User: A phenylalanine sits on one strand of my target, an HMA domain-containing protein from rosids, in a site it shares with leucines and lysines. I have a nanobody designed against that site, numbered sequentially rather than by an antibody scheme.

Target: MKQKIVIKVQMNCQKCRTKALKVVASANGVNFLGLEGDDKDKVVVIGDGMDAVKLINCLRKKVGHSDIISLGEVEAK

Starting nanobody: QVQLVESGGALVQPGGSLRLSCAASGFTLSGSVVRWYRQAPGKEREWVAGMAILIGDTSYEDSVKGRFTISRDDARNTVYLQMNSLKPEDTAVYYCNVGGYYDYWGQGTQVTVSS

Modelled complex:
């Protein structure tokens, strides 16, 4: 089962953005990461067996205010 | 026509070096996490190294740190695994895995480290 998580993260600088992406890249099960939104303030994460609660808590602790915008299953093809 | 093709596997002596390639066609590696795995006969497949393409962040299994380096060539849409100081325990079929909406696997390339 693949999940897609979109997280809005308070990232006011390139250094903060890089840190957010490294947190995501280090999380268990991550297969894809990207940035979306006009302000590039949404992190898109796709993977298997990810712990969304652990991920959002880690982003809040290490980076800044973070909210899950969407969480759902995606078709694997 | 999506394809992953590994290449570069060979027979080498202990202490030798090889560079493996994982060439992707039919899609771009932009946001993917690319991983190398290996499987020795009679053993489970094990993770070796990975790269989050978007940021270039790399990670390695402890037994290969300092000896193996994952890199990329965006123009060729290819990821490499440079293997130095090879040991007999590195003998395995090496697989490239590219993650995303779809998981893609190559067919594998044989690396044999032997006198």
């Amino acid at each position: 089962m693949k999940q897609k998580i979109v997280i809005k993260v308070q990232m006011n600088c390139q250094k903060c953005r890089t840190k957010a992406l490294k947190v995501v890249a280090s999380a268990n099960g991550v297969n894809f990461l990207g940035l979306e939104g006009d302000d590039k303030d949404k992190v898109v994460v796709i993977g298997d067996g990810m712990d969304a609660v652990k991920l959002i808590n880690c982003l809040r602790k290490k980076v800044g205010h973070s909210d899950i915008i969407s969480l759902g299953e995606v078709e694997a093809k | 026509q999506v394809q992953l093709v590994e290449s570069g596997g060979a027979l080498v002596q202990p202490g030798g070096s090889l560079r493996l390639s994982c060439a992707a066609s039919g899609f771009t590696l932009s946001g993917s996490v690319v991983r190398w795995y290996r499987q020795a006969p009679g053993k489970e497949r094990e993770w070796v190294a990975g790269m989050a393409i978007l940021i270039g962040d790399t990670s390695y299994e402890d037994s290969v740190k300092g000896r193996f380096t994952i890199s990329r060539d965006d123009a060729r849409n290819t990821v490499y695994l440079q293997m130095n100081s090879l040991k007999p325990e590195d003998t395995a079929v090496y697989y490239c895995n590219v993650g995303g909406y779809y998981d893609y696997w190559g067919q594998g390339t044989q690396v044999t480290v032997s006198s």

How do they meet?

Advisor: The structures and binding effects here all come from prediction, not laboratory measurement. CDR1 makes backbone hydrogen bonds to the target strand on either side of that residue, Phe32. CDR2 rests against the target's helical Leu21 and Lys22, while CDR3 reaches its Lys2, Lys4 and Ile46. This design is our first template, and any variant that improves on the template replaces it.

User: Give me a call on Val33Tyr + Gly99Asp: keep, cut or indifferent?

Advisor: Cut; predicted binding worsens. In CDR1, Tyr33 touches more of the target but loses valine's backbone hydrogen bond to target Asn31. In CDR3, Asp99 pairs with target Lys2 while the binder's Asp103 loses that salt bridge. Either loss could matter.

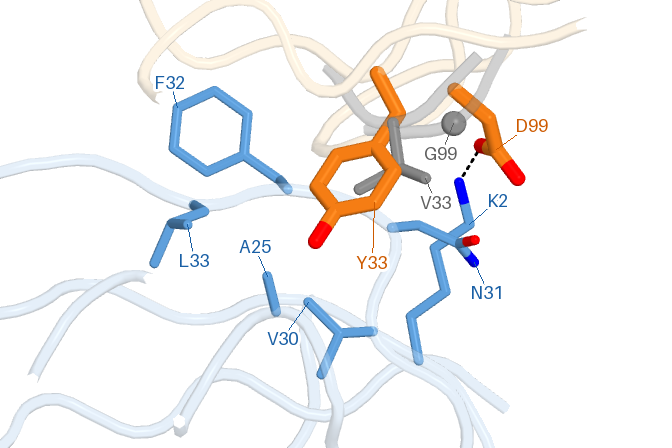
Val33Tyr + Gly99Asp near target Lys2, Asn31 and Phe32, with old side chains gray, new ones orange and target residues blue. Only one of the repeated predictions is pictured each time, with dashes for its possible hydrogen bonds; the description keeps to bonds found in a majority of the models.

User: Following Leu54Ile + Asp57Gly, how does the binder compare with the template?

Advisor: It is predicted to bind comparably, so the template stays. In CDR2, Ile54 keeps target Leu21 and Leu33 and gives up Gly34. Asp57 only grazes target Lys22 and Ala25, so there seems little for glycine to lose.

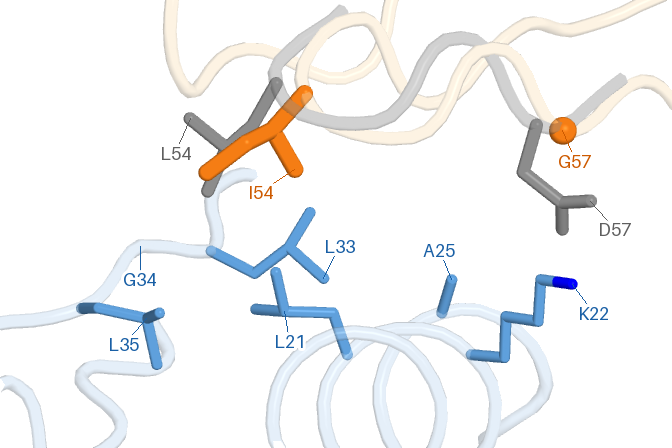
Leu54Ile + Asp57Gly near target Leu21, Lys22 and Leu33.

User: What verdict would you give Tyr101Thr + Tyr102Leu?

Advisor: Unfavourable; modelled binding goes down. In CDR3, Tyr101 hydrogen-bonds to target Lys4 and lies against Ile46, whereas the shorter threonine only brushes the surface. Leu102 meets target Ala76 instead of Lys77, and may also contribute.

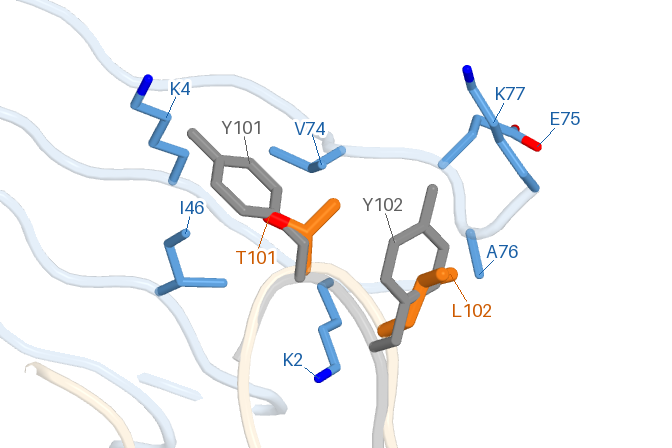
Tyr101Thr + Tyr102Leu near target Lys4, Ile46 and Lys77.

User: Is Gly31Arg + Leu54Ile likely to strengthen binding?

Advisor: Yes, by prediction, and this becomes the template. Arg31 in CDR1 keeps glycine's backbone bond to target Leu33, then adds packing against Phe32 and a salt bridge to Glu36. Ile54 retains target Leu21 and Leu33, and the binder's Asp57 gains a salt bridge to Lys22. Arginine's long, charged side chain is a plausible cause, though this pair does not isolate it.

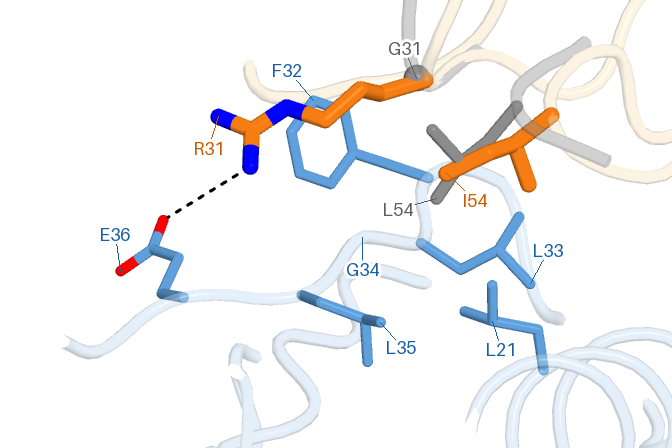
Gly31Arg + Leu54Ile near target Leu21, Phe32 and Glu36.

User: After Tyr101Glu + Asp103Gly, how well does it bind?

Advisor: Far less well, the model suggests, with no reliable pose. The substitutions remove the ring against target Ile46 and the acid paired with Lys2. Glutamate might suit the nearby lysines, but apparently cannot compensate.

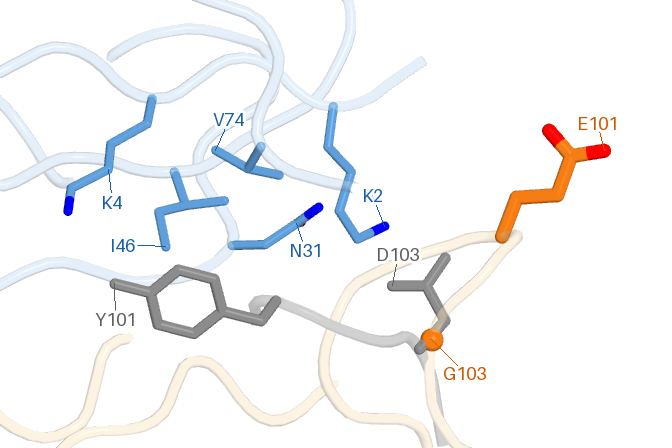
Tyr101Glu + Asp103Gly laid onto the template's pose, near target Lys2, Lys4 and Ile46.

User: Does binding survive Gly99Leu + Tyr101Ile intact?

Advisor: No, it is predicted to weaken sharply, and the placement becomes uncertain. Isoleucine cannot supply tyrosine's hydrogen bond to target Lys4. Gly99 lies just beside target Asn31 and Phe32, where leucine may not fit.

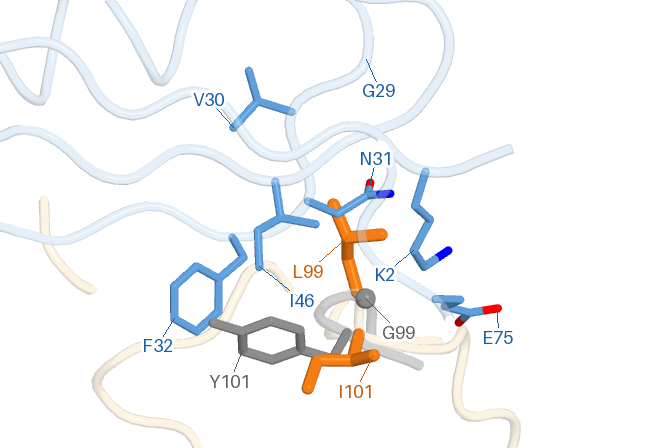
Gly99Leu + Tyr101Ile laid onto the template's pose, near target Asn31, Phe32 and Ile46.

User: Keep, cut or indifferent on Val33Ser + Gly99Phe?

Advisor: Cut; computed binding is much worse, without a dependable pose. Serine offers less than valine to pack against target Val30 and Asn31, and phenylalanine could crowd the same spot. Their effects cannot be separated.

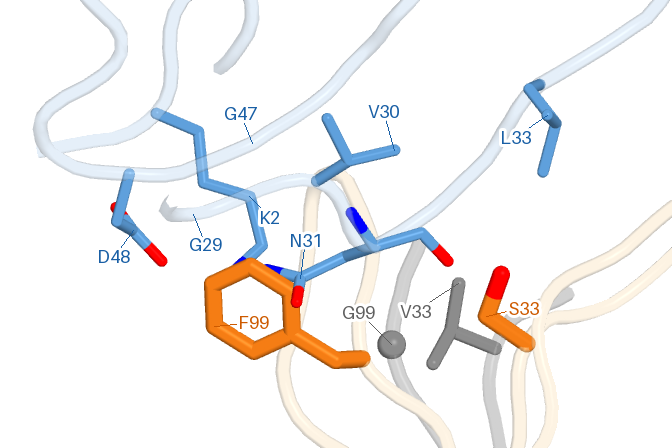
Val33Ser + Gly99Phe laid onto the template's pose, near target Val30 and Asn31.

User: How does Tyr101Arg + Asp103Ser compare with the template?

Advisor: It is expected to bind far worse, and the model cannot place it confidently. Arginine brings positive charge toward target Lys2 and Lys4 just as serine removes the salt bridge to Lys2, probably a poor combination.

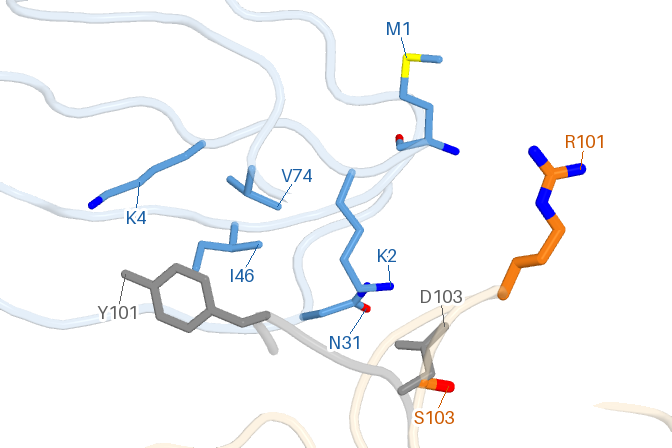
Tyr101Arg + Asp103Ser laid onto the template's pose, near target Lys2 and Lys4.

User: Your verdict on Tyr101Ser + Tyr102Asp?

Advisor: Very unfavourable; predicted binding plunges and no clear pose emerges. Serine keeps a hydroxyl but probably lacks the reach to target Lys4 and the bulk to cover Ile46. Tyr102 only skims target Lys2 in this template, so I suspect position 101 more.

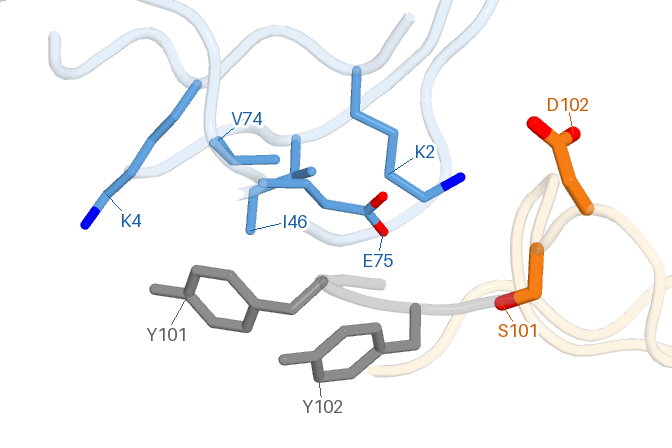
Tyr101Ser + Tyr102Asp laid onto the template's pose, near target Lys2, Lys4 and Ile46.

User: Is Asp103Trp likely to strengthen binding?

Advisor: No, the model expects weaker binding. Tryptophan lies against target Lys2 and Asn31 and removes a like-charge approach to Asp48, but forfeits the Lys2 salt bridge. The charge pair seems worth more than the packing.

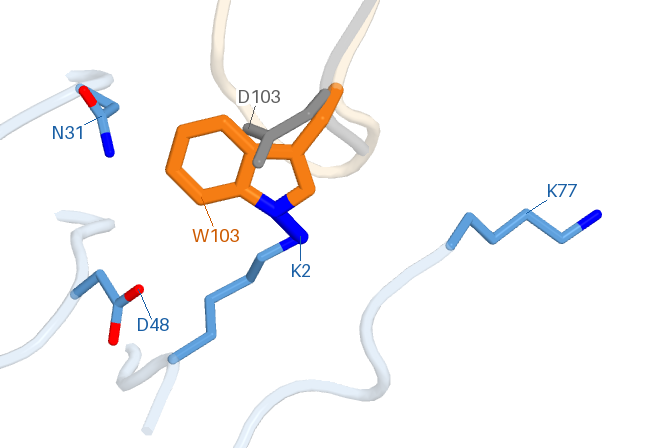
Asp103Trp near target Lys2, Asn31 and Asp48.

User: How well does it bind after Tyr102His + Asp103Gly?

Advisor: Much less well, by prediction, with no trustworthy pose. Histidine replaces a lightly engaged tyrosine, while glycine removes the partner of target Lys2 and may loosen CDR3. Keeping Tyr101 is not enough here.

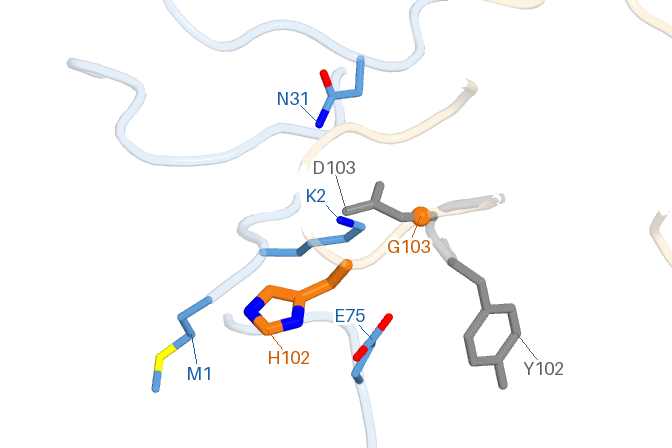
Tyr102His + Asp103Gly laid onto the template's pose, near target Lys2 and Asn31.

User: Does binding survive Ala52Ser intact?

Advisor: No, predicted binding drops steeply and the pose is in doubt. Ala52 in CDR2 makes only glancing contact with target Ala25 and Leu33. A hydroxyl may be unwelcome in that nonpolar spot, but the contacts do not explain so large an effect.

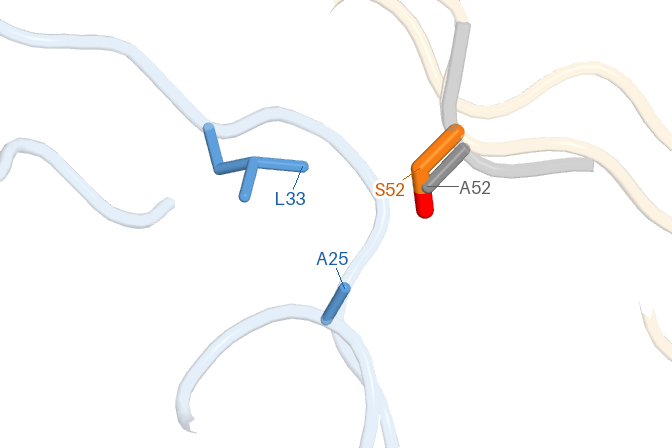
Ala52Ser near target Ala25 and Leu33.

User: What is your call on Ser32Arg?

Advisor: Keep; modelled binding improves, giving a new template. The CDR1 serine hardly reaches target Asn31, whereas arginine settles against Phe32. Its long side chain and flat charged group suit an aromatic ring, which probably explains the gain.

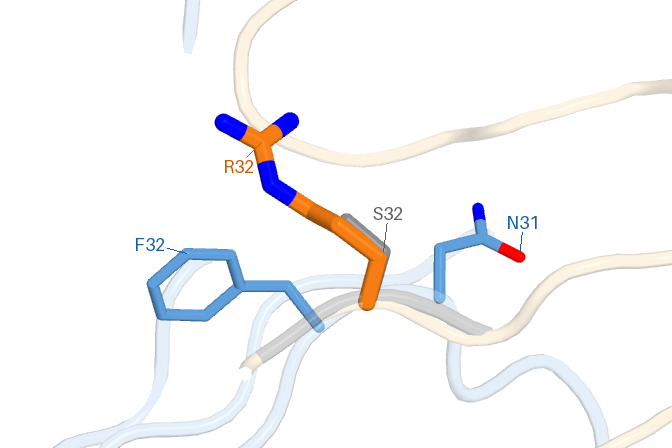
Ser32Arg near target Asn31 and Phe32.

User: Following Ser30Lys + Tyr102Gln, how does it compare?

Advisor: It is predicted to bind better, and both substitutions enter the template. Neither serine nor lysine at CDR1 position 30 holds a steady contact, and Gln102 rests against target Lys77 as tyrosine does in the preceding template. The contacts leave the gain unexplained.

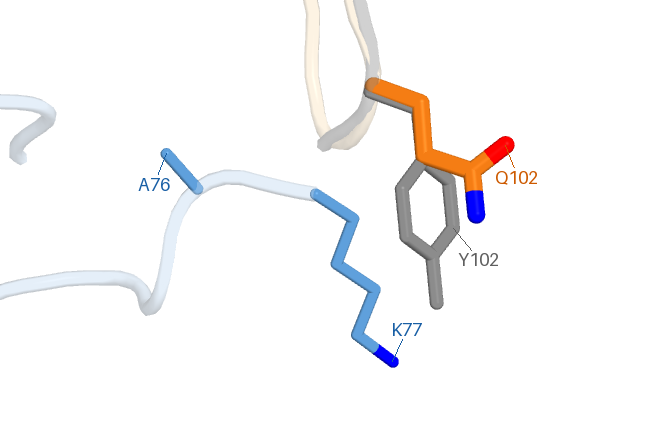
Tyr102Gln near target Ala76 and Lys77.

User: What verdict would you give Arg31Ile?

Advisor: Strongly unfavourable; computed binding falls far, with no convincing pose. Isoleucine cannot pair with target Glu36, and its branching beside the backbone may disturb the hydrogen bond to Leu33.

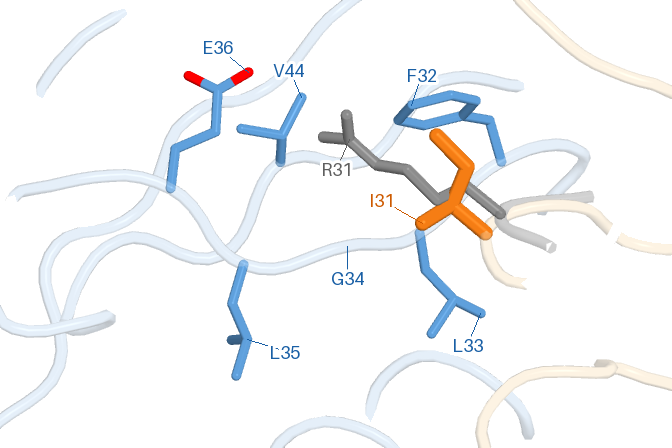
Arg31Ile near target Phe32, Leu33 and Glu36.

User: Is Arg31Gly likely to strengthen binding?

Advisor: No, it is predicted to weaken it, though less than isoleucine. Glycine keeps the backbone bond to target Leu33 but loses Phe32 and Glu36, and the binder's Tyr101 also loses contact with Phe32. This supports a contribution from arginine's side chain, and suggests that isoleucine does additional harm.

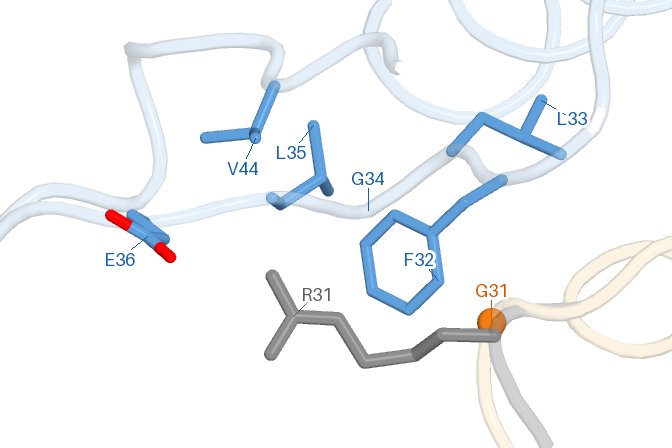
Arg31Gly near target Phe32, Leu33 and Glu36.

User: Which design is best overall?

Advisor: The one carrying Ser30Lys + Gly31Arg + Ser32Arg + Leu54Ile + Tyr102Gln. It is predicted to bind far better than the start, with a confidently modelled interface.

Final nanobody: QVQLVESGGALVQPGGSLRLSCAASGFTLKRRVVRWYRQAPGKEREWVAGMAIIIGDTSYEDSVKGRFTISRDDARNTVYLQMNSLKPEDTAVYYCNVGGYQDYWGQGTQVTVSS

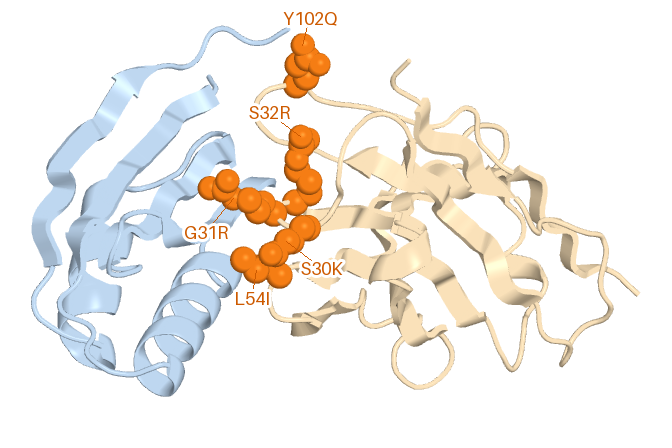
The final complex, with the target pale blue, the binder pale orange and side chains that differ from the start as orange spheres.

User: What does this target want from a binder?

Advisor: The predictions favor backbone pairing with the target's Asn31 and Leu33, and long side chains around its Phe32. Binder Arg31 and Arg32 both cover that ring, with Arg31 also reaching Glu36. Val33 and Arg35 hold target Val30 and Asn31, although Arg35 is never varied.

In CDR2, nonpolar residues at 54 and 55 cover target Leu21, and Asp57 pairs with Lys22. In CDR3, the predictions favor tyrosine at 101 for target Lys4, Ile46 and Phe32, and an acid at 103 for Lys2, while 102 accepts glutamine.

They argue against isoleucine or glycine at binder position 31, serine at 52 and losing Asp103. Replacing Val33, Gly99 or Tyr101 also fares poorly, though that evidence comes only from paired substitutions.